# Side-chain replacements in a minibinder against COMM domain-containing protein 3

The binder covered a mostly helical surface of COMM domain-containing protein 3 from Clastoptera arizonana, where hydrophobic patches lay among charged side chains and beside a short loop.

Target sequence: MQLSPQVGIGLKRLTNQNLISDDTFKQILQTSSIILKNPESSLDKNLNHLCGSKGDIVKESFASLLTLFVESARHDLDSITFSSFLESYSTNSSRISNIVKVYNHFKDSFQQSLKHIGTFFPQIINVHWRLDKLL

Starting binder, with 70 residues and three helices: NSSFIEAFIDAIIELMEELVKALSDDDDDDEEAEEAVEILIKLEKQAGPSHPFVKLLFRILKVLLKLKNS

Structure prediction before any mutation:
Amino acid sequence: MQLSPQVGIGLKRLTNQNLISDDTFKQILQTSSIILKNPESSLDKNLNHLCGSKGDIVKESFASLLTLFVESARHDLDSITFSSFLESYSTNSSRISNIVKVYNHFKDSFQQSLKHIGTFFPQIINVHWRLDKLL
Amino acid sequence: NSSFIEAFIDAIIELMEELVKALSDDDDDDEEAEEAVEILIKLEKQAGPSHPFVKLLFRILKVLLKLKNS
């Protein structure tokens, strides 16, 4: 599994208590958990609290965490491999443990959902073509 | 059939990483990435993906766009 340098910087910042307070870290995890669990829920209040006065470091760390969850789930990382990957960016065992808990809660449901890819085929092919043109 | 989904997921994740980079730069040159996300959101409204992973990816793209514009 390969992550961009920008995502790696965001993960390092996310687990650095000097850059992101424990309260902000909890808000990032709570918001991430809501996103991963319920695609229909409202996020406006959570996002406003998270991004109002905190600025780019918080936004980058939050975006990097979401990218990590998606890439790890797509590659079917188990909890041990996922935790070991995070340990390459940080020694903050408490924050790593809390991130791993969020990942475990949705991973199995997510992998079961991937097994039904064939029923989605025509719509995804159309969007894929346009993404290639834009990128 | 899984190769099409994986290629699509790769492209969306690449777009997500472009939006992550844009958050740090505050650069107007990110307009193409933002336009690509807007097109995807419009297509989601019309066709509506039924695949849970694709729904999650579109939701994350909307979140990232909101962060960029806030």

All structures and binding changes described here were predicted by computation, and none was observed experimentally. Each variant was built on the current lead, the best design up to that point, and compared with it.

## Variant 1

Leucine went in place of Phe8, which touched target Ile124, and tyrosine in place of Met16, which touched target Thr67. The pair was predicted to worsen binding greatly.

The binder shifted, Leu8 only grazed target Ile124, and Tyr16 found no stable partner. Leucine may have been too small and tyrosine too bulky, although their effects were not separated.

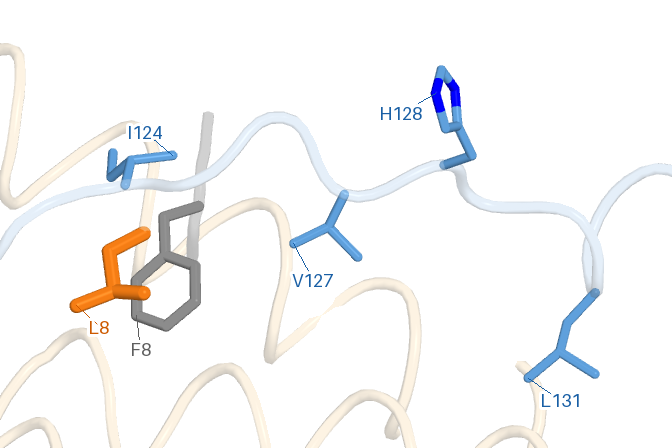
Leucine (orange) in place of binder Phe8 (gray), with target Ile124, Val127, His128 and Leu131 (blue). Only one of the repeated predictions is pictured each time, with dashes for its possible hydrogen bonds; the description keeps to bonds found in a majority of the models.

## Variant 2

Valine in place of Phe4 and phenylalanine in place of Val20 came next. Phe4 had rested on target Phe121 and Ile125, and Val20 on target Gln6 and Ala63. The result was a loss of predicted affinity.

Phe20 additionally reached target Val7, Glu60 and Ser64, but Val4 barely met target Phe121. The wider contact perhaps could not repay the loss of a ring from a hydrophobic patch.

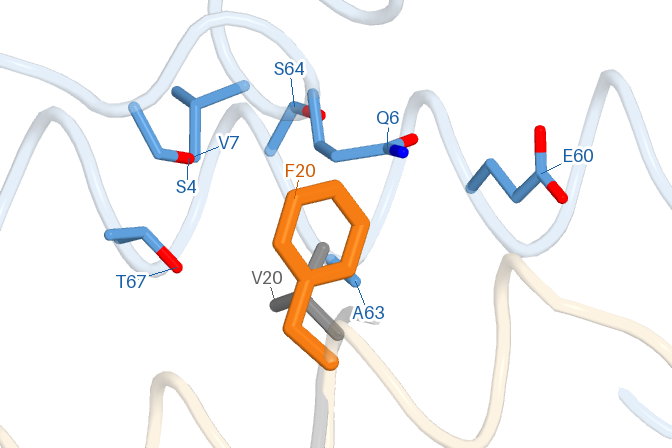
Phenylalanine in place of binder Val20, with target Gln6, Val7, Glu60, Ala63 and Ser64.

## Variant 3

The binder received leucine in place of both Ala7 and Ala36, neither in steady target contact, and glycine in place of Leu64, which touched target Ala63. What followed was severe impairment of predicted binding.

No reliable pose emerged, so contacts could not explain it. Glycine may have destabilized the third helix, or the leucines may have caused crowding.

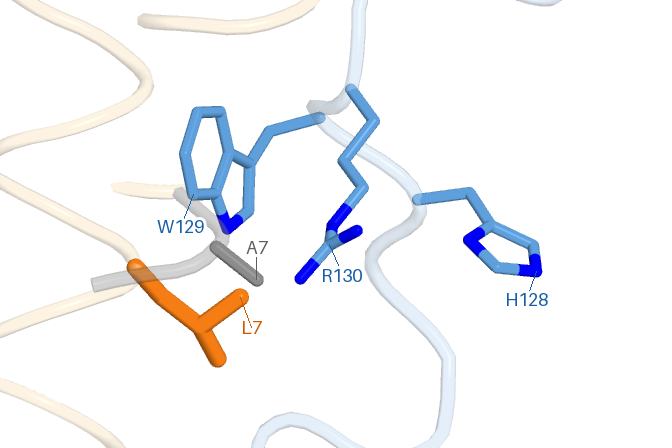
Leucine in place of binder Ala7, with target His128, Trp129 and Arg130.

## Variant 4

This variant put glutamine in place of Glu17, tyrosine in place of Lys21 and asparagine in place of Ser70. The originals, respectively, sat near the target's like-charged Glu71, touched its Gln6 and hydrogen-bonded to its Lys59. The replacements had little effect on modelled binding.

Gln17 hydrogen-bonded to target Ser4, and the other two kept their partners. Lost packing against target Val70 and Leu47 may have cancelled any benefit.

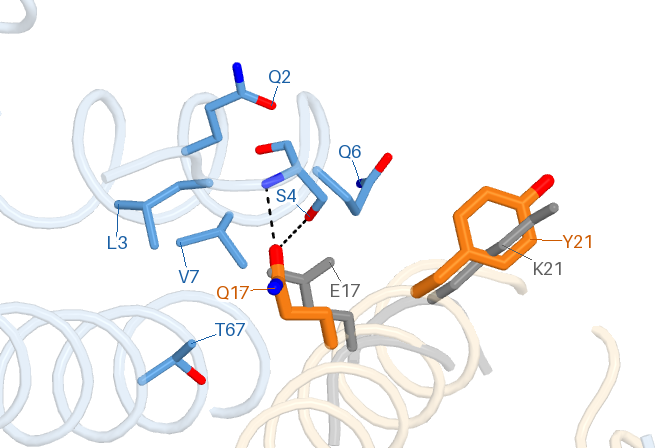
Glutamine and tyrosine in place of binder Glu17 and Lys21, with target Ser4, Gln6, Val7 and Thr67.

## Variant 5

On the first helix, tyrosine went in place of Ile5, which touched target Ile117, and methionine in place of Leu23, which touched target Lys59. Predicted binding stayed about as it was.

Tyr5 kept the same partner, while Met23 added target Glu60 and Ala63, apparently contacts of little value.

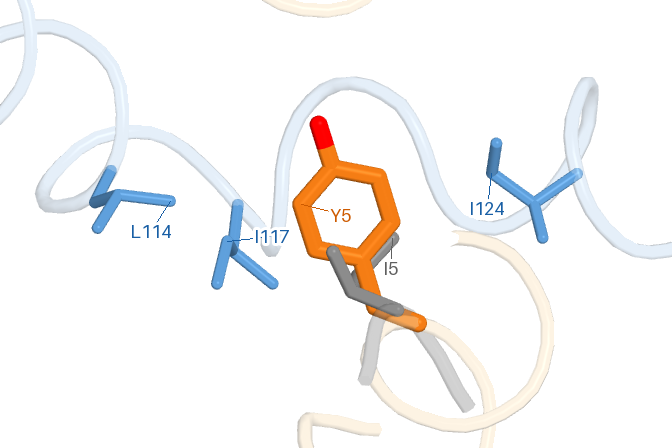
Tyrosine in place of binder Ile5, with target Leu114, Ile117 and Ile124.

## Variant 6

Binder Ile9 lay against target Arg74, and Val20 against target Gln6 and Ala63. Leucine in place of Ile9 with threonine in place of Val20 was expected to improve binding, and this became the current lead.

Leu9 kept target Arg74 and Thr20 kept target Ala63. Elsewhere, the binder gained packing on target His128, Leu134 and Leu135, suggesting that these similarly sized replacements let it settle more fully.

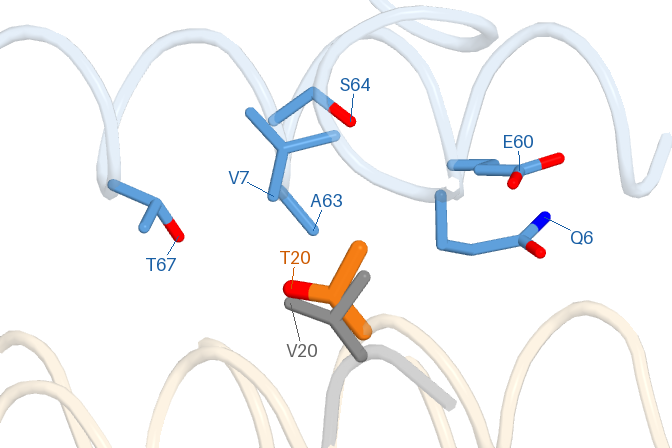
Threonine in place of binder Val20, with target Gln6, Ala63 and Ser64.

## Variant 7

Consider glycine in place of Ser24, with methionine in place of both Phe53 and Leu67. Ser24 had hydrogen-bonded to target Gln6, Phe53 had covered target Phe110, Ser113, Leu114 and Ile117, and Leu67 had touched target Phe62. Predicted binding improved, and all three were carried forward.

Gly24 made little contact, Met53 retained the hydrophobic partners, and Met67 added target Cys51 and Lys59, the latter also through a backbone hydrogen bond. Flexible methionines may have fitted these patches better, though no replacement was tested alone.

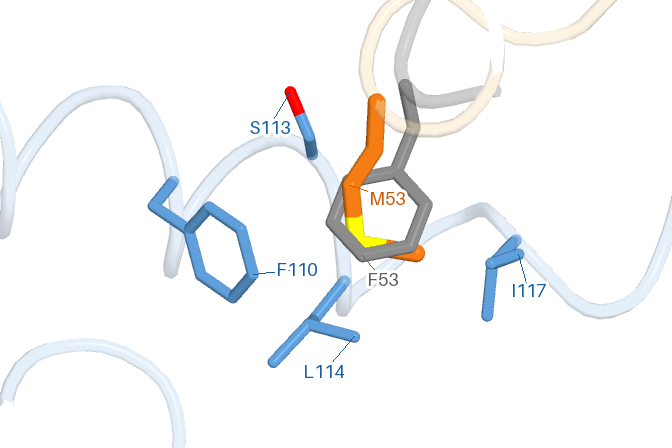
Methionine in place of binder Phe53, with target Phe110, Ser113, Leu114 and Ile117.

## Variant 8

Glutamate went in place of Arg59, which hydrogen-bonded to the target backbone at Asn38, Pro39 and Ser41, and phenylalanine in place of Leu64, which touched target Ala63. The variant gave a large loss of predicted affinity.

There was no dependable pose to inspect. Glutamate cannot donate arginine's hydrogen bonds, and the ring may have been too bulky.

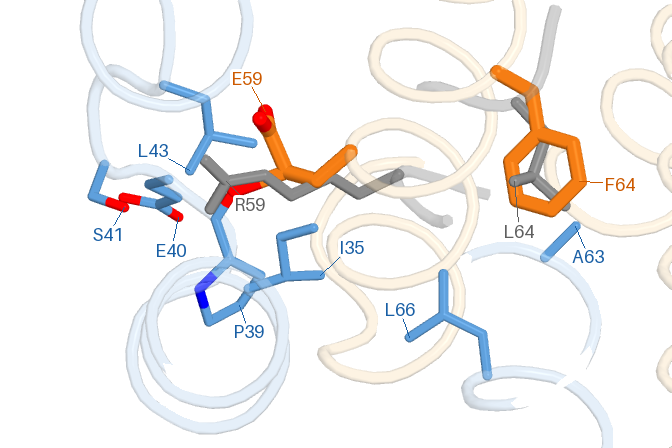
Glutamate and phenylalanine in place of binder Arg59 and Leu64, with target Pro39, Ser41, Ala63 and Leu66.

## Variant 9

The binder took lysine in place of Ile13, serine in place of Leu23 and phenylalanine in place of Leu64. Ile13 had touched target Val70 and Glu71, while the leucines met target Lys59 and Ala63, respectively. Modelled binding was badly impaired.

In a shifted pose, Lys13 only brushed target Gln2 and Glu71, Ser23 lost contact, and Phe64 added target Leu66. A charge at position 13 probably suited the hydrophobic packing poorly, despite the nearby glutamate.

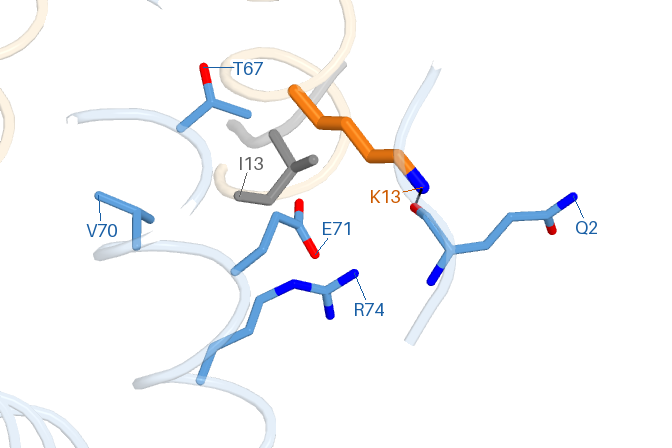
Lysine in place of binder Ile13, with target Gln2, Val70 and Glu71.

## Variant 10

Lysine in place of Ile13 and phenylalanine in place of Leu64 returned, now with arginine in place of Val63, which nestled against target Ile35, Leu47 and Phe62. Together they sharply weakened predicted binding.

No trustworthy pose was found. Putting charges at two hydrophobic contact sites was a plausible cause.

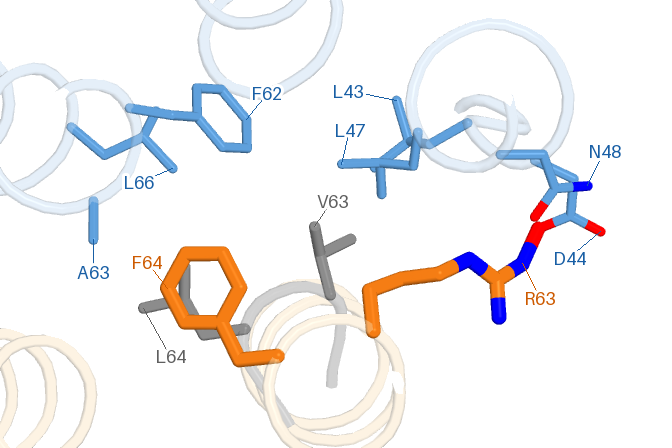
Arginine and phenylalanine in place of binder Val63 and Leu64, with target Asp44, Leu47, Phe62 and Ala63.

## Variant 11

On the third helix, arginine went in place of Lys55, which had no steady partner, and glutamate in place of Arg59, which gripped the target loop. Computed binding remained about the same.

Glu59 lost the hydrogen bonds but touched target Pro39 and Glu40. Arg55 formed a salt bridge with that Glu40, possibly compensating.

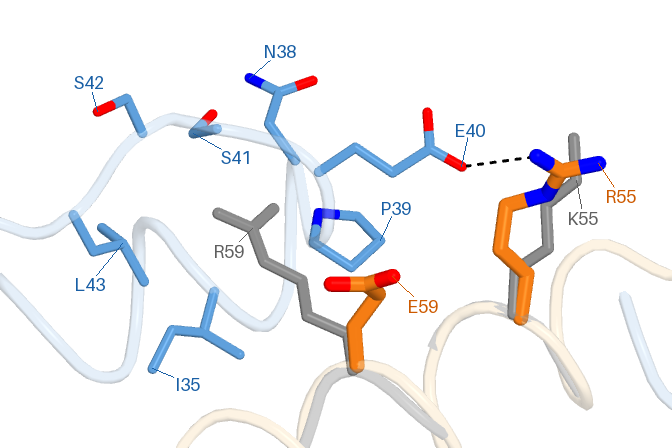
Glutamate and arginine in place of binder Arg59 and Lys55, with target Pro39, Glu40 and Ser41.

## Variant 12

Methionine in place of Leu57, which touched target Val70, accompanied glutamate in place of the loop-binding Arg59. This was expected to weaken binding greatly.

Met57 added target Phe110, Glu59 kept only target Pro39, and binder Phe8 left target Ile124 and Val127 for Trp129. The loop's hydrogen bonds were lost with no Arg55 to compensate, which may have mattered alongside the repacking.

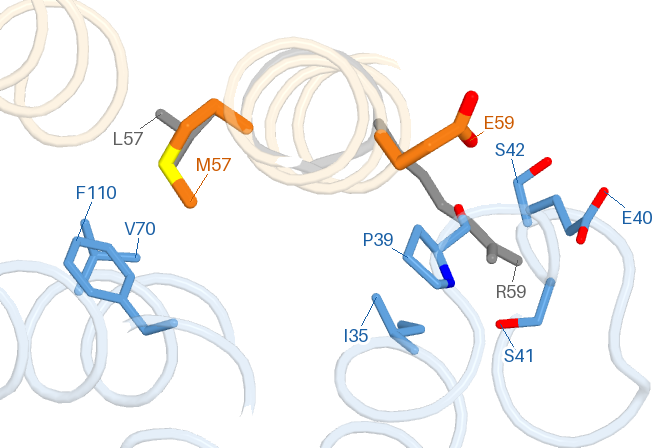
Glutamate and methionine in place of binder Arg59 and Leu57, with target Pro39, Val70 and Phe110.

## Variant 13

Consider asparagine in place of His51, which touched target Ser113, Ile117 and Phe120, with arginine in place of Val63, which touched target Ile35, Leu47 and Phe62. Predicted binding became far worse.

Asn51 kept a hydrogen bond to the target's Ser113 backbone but lost its Phe120. Arg63 traded valine's partners for target Leu43 and a salt bridge to target Asp44, apparently too little return for the lost packing.

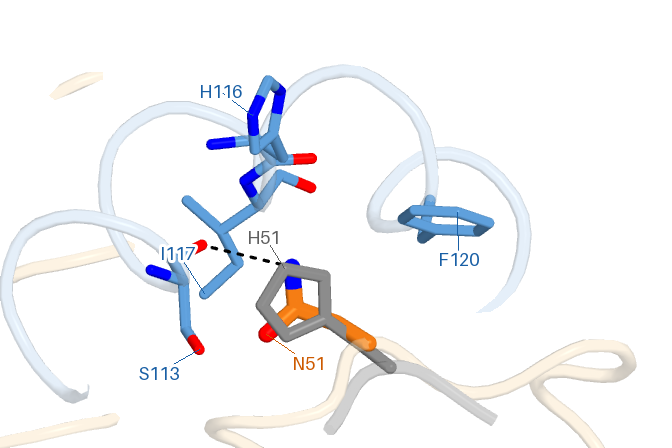
Asparagine in place of binder His51, with target Ser113, His116, Ile117 and Phe120.

## Variant 14

This variant had methionine in place of Phe8, aspartate in place of Glu35 and leucine in place of Ala47. Phe8 had covered target Ile124 and Val127, Glu35 had touched target Leu134, and Ala47 had grazed target Gln123. Predicted affinity fell steeply.

The binder moved, putting Met8 on target Leu66 and Thr67 and Leu47 on target Ile117, with Asp35 disengaged. As in variant 1, losing the ring coincided with a shift, suggesting that Phe8 helped set the pose.

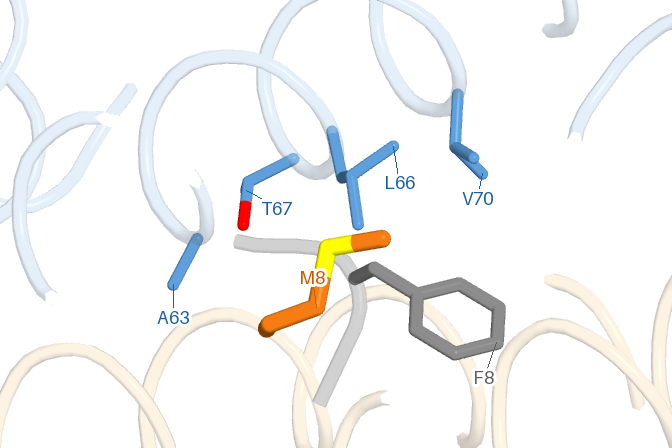
Methionine in place of binder Phe8, with target Leu66, Thr67 and Val70 and the old binder laid onto the new pose.

## Variant 15

The binder received isoleucine in place of Leu9, methionine in place of Leu23 and alanine in place of Leu40. These leucines had touched target Arg74, Lys59 and Leu131, respectively. Essentially no net effect on binding was predicted.

Ile9 kept its partner, Met23 again added target Glu60 and Ala63, and Ala40 scarcely reached target Leu131. Small gains and losses may have balanced.

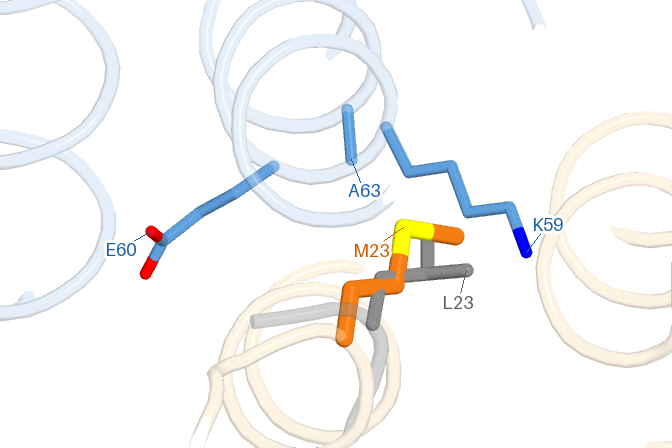
Methionine in place of binder Leu23, with target Lys59, Glu60 and Ala63.

## Variant 16

Arginine went in place of both Glu18 and Lys55, neither of which had a steady target contact. The pair improved predicted binding and joined the current lead.

Arg18 only skimmed target Leu135, while Arg55 formed a salt bridge with target Glu40. That bridge seemed the likelier contributor, now supplementing the hold of binder Arg59 on the same loop.

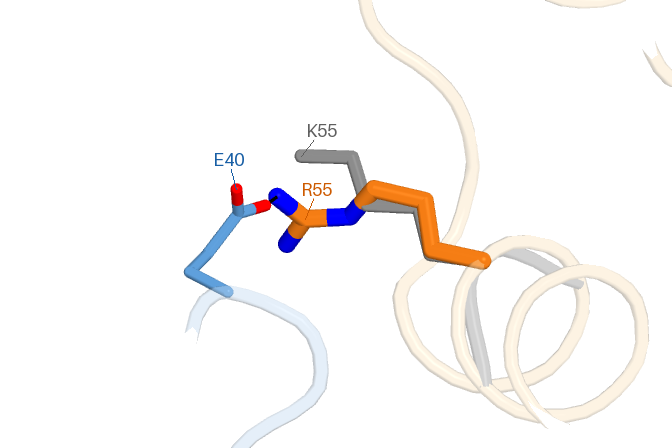
Arginine in place of binder Lys55, with target Glu40.

## Variant 17

On separate helices, lysine went in place of Ile13, which touched target Val70 and Glu71, and glutamate in place of Arg59, which bonded to target Pro39 and Ser41. Modelled binding weakened drastically.

The pose was too uncertain to read. Since Glu59 had been tolerated beside Arg55 in variant 11, Lys13 was the stronger suspect.

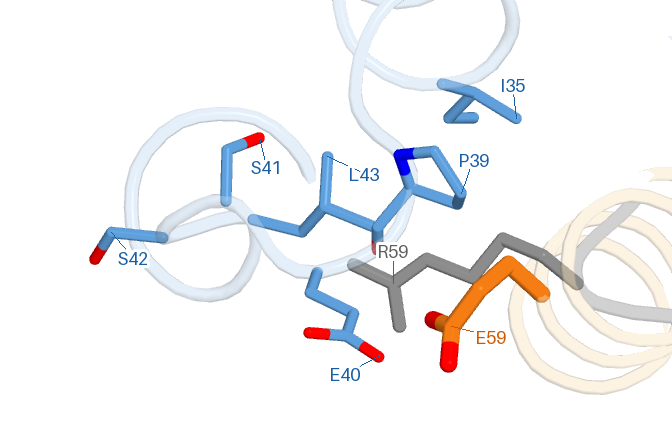
Glutamate in place of binder Arg59, with target Pro39, Glu40, Ser41 and Leu43.

## Variant 18

Glutamate in place of the loop-binding Arg59 was paired with arginine in place of Val63, which sat against target Ile35, Leu47 and Phe62. This was expected to leave binding about as it was.

Glu59 kept only target Pro39, but Arg63 took over the hydrogen bonds to the target's Pro39 and Ser41 backbone and formed a salt bridge with its Asp44. The loop apparently accepted an arginine from one helical turn away once the original was gone.

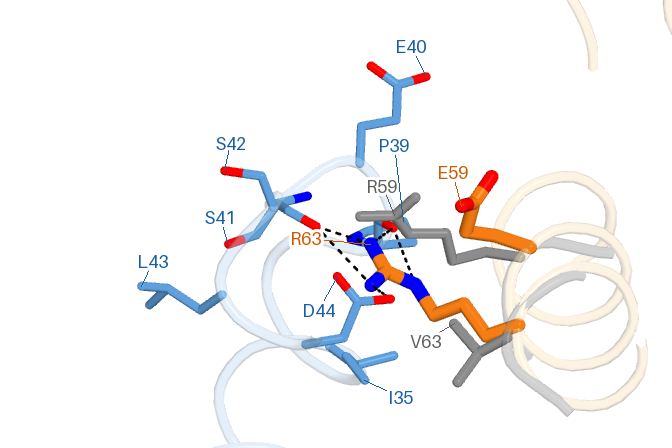
Arginine and glutamate in place of binder Val63 and Arg59, with target Pro39, Ser41 and Asp44.

## Variant 19

Consider methionine in place of Leu57, arginine in place of Val63 and phenylalanine in place of Leu64. The originals had touched target Val70, the target patch around Leu47, and target Ala63, respectively. Predicted binding worsened.

Met57 added target Phe110, Phe64 added target Leu66, and Arg63 bridged to target Asp44 without bonding to the loop backbone. Binder Phe4 lost target Phe121, so the larger side chains may have disturbed the fit elsewhere.

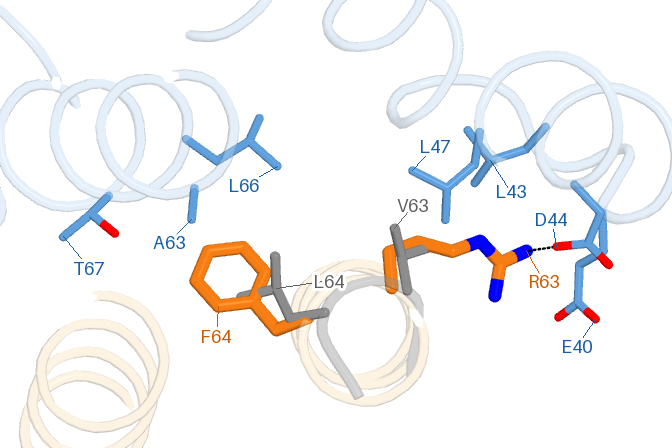
Arginine and phenylalanine in place of binder Val63 and Leu64, with target Asp44, Leu47, Ala63 and Leu66.

## What this target wants from a binder

Variant 16 was the best overall, with a confidently modelled interface and far better predicted binding than the start. It carried Leu9, Arg18, Thr20, Gly24, Met53, Arg55 and Met67.

Final sequence: NSSFIEAFLDAIIELMERLTKALGDDDDDDEEAEEAVEILIKLEKQAGPSHPMVRLLFRILKVLLKMKNS

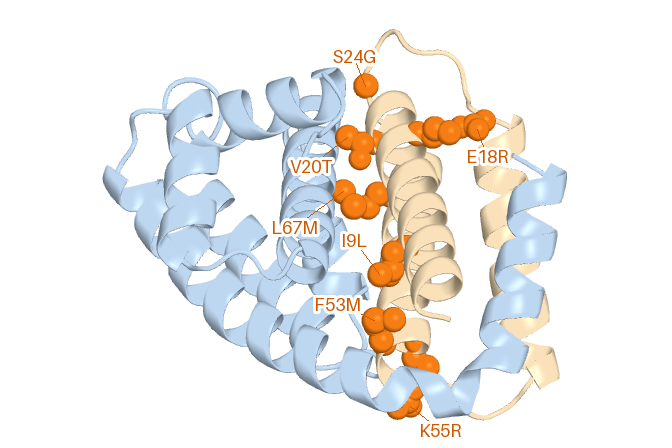
The final complex, with the target pale blue, the binder pale orange and side chains that differ from the start as orange spheres.

The predictions favored a hydrophobic face on the binder's first helix: aromatic Phe4 and Phe8 against the target stretch from Phe121 to Val127, and Ile13 and Met16 against target Val70. Further along the binder, they favored His51 by target Phe120, Met53 by target Phe110, compact aliphatic Val63 and Leu64 by target Phe62 and Ala63, and Met67 reaching target Cys51. At the target loop, they favored one arginine donating hydrogen bonds to the backbone and another pairing with its Glu40, supplied here by binder positions 59 and 55.

The predictions disfavored every variant that removed Phe4 or Phe8 or introduced Lys13, Met57 or Phe64. Binder Glu59 was tolerated only when another arginine engaged the loop, and Arg63 only when it took over from Arg59. Because replacements always came in groups, these preferences for individual positions remained inferences.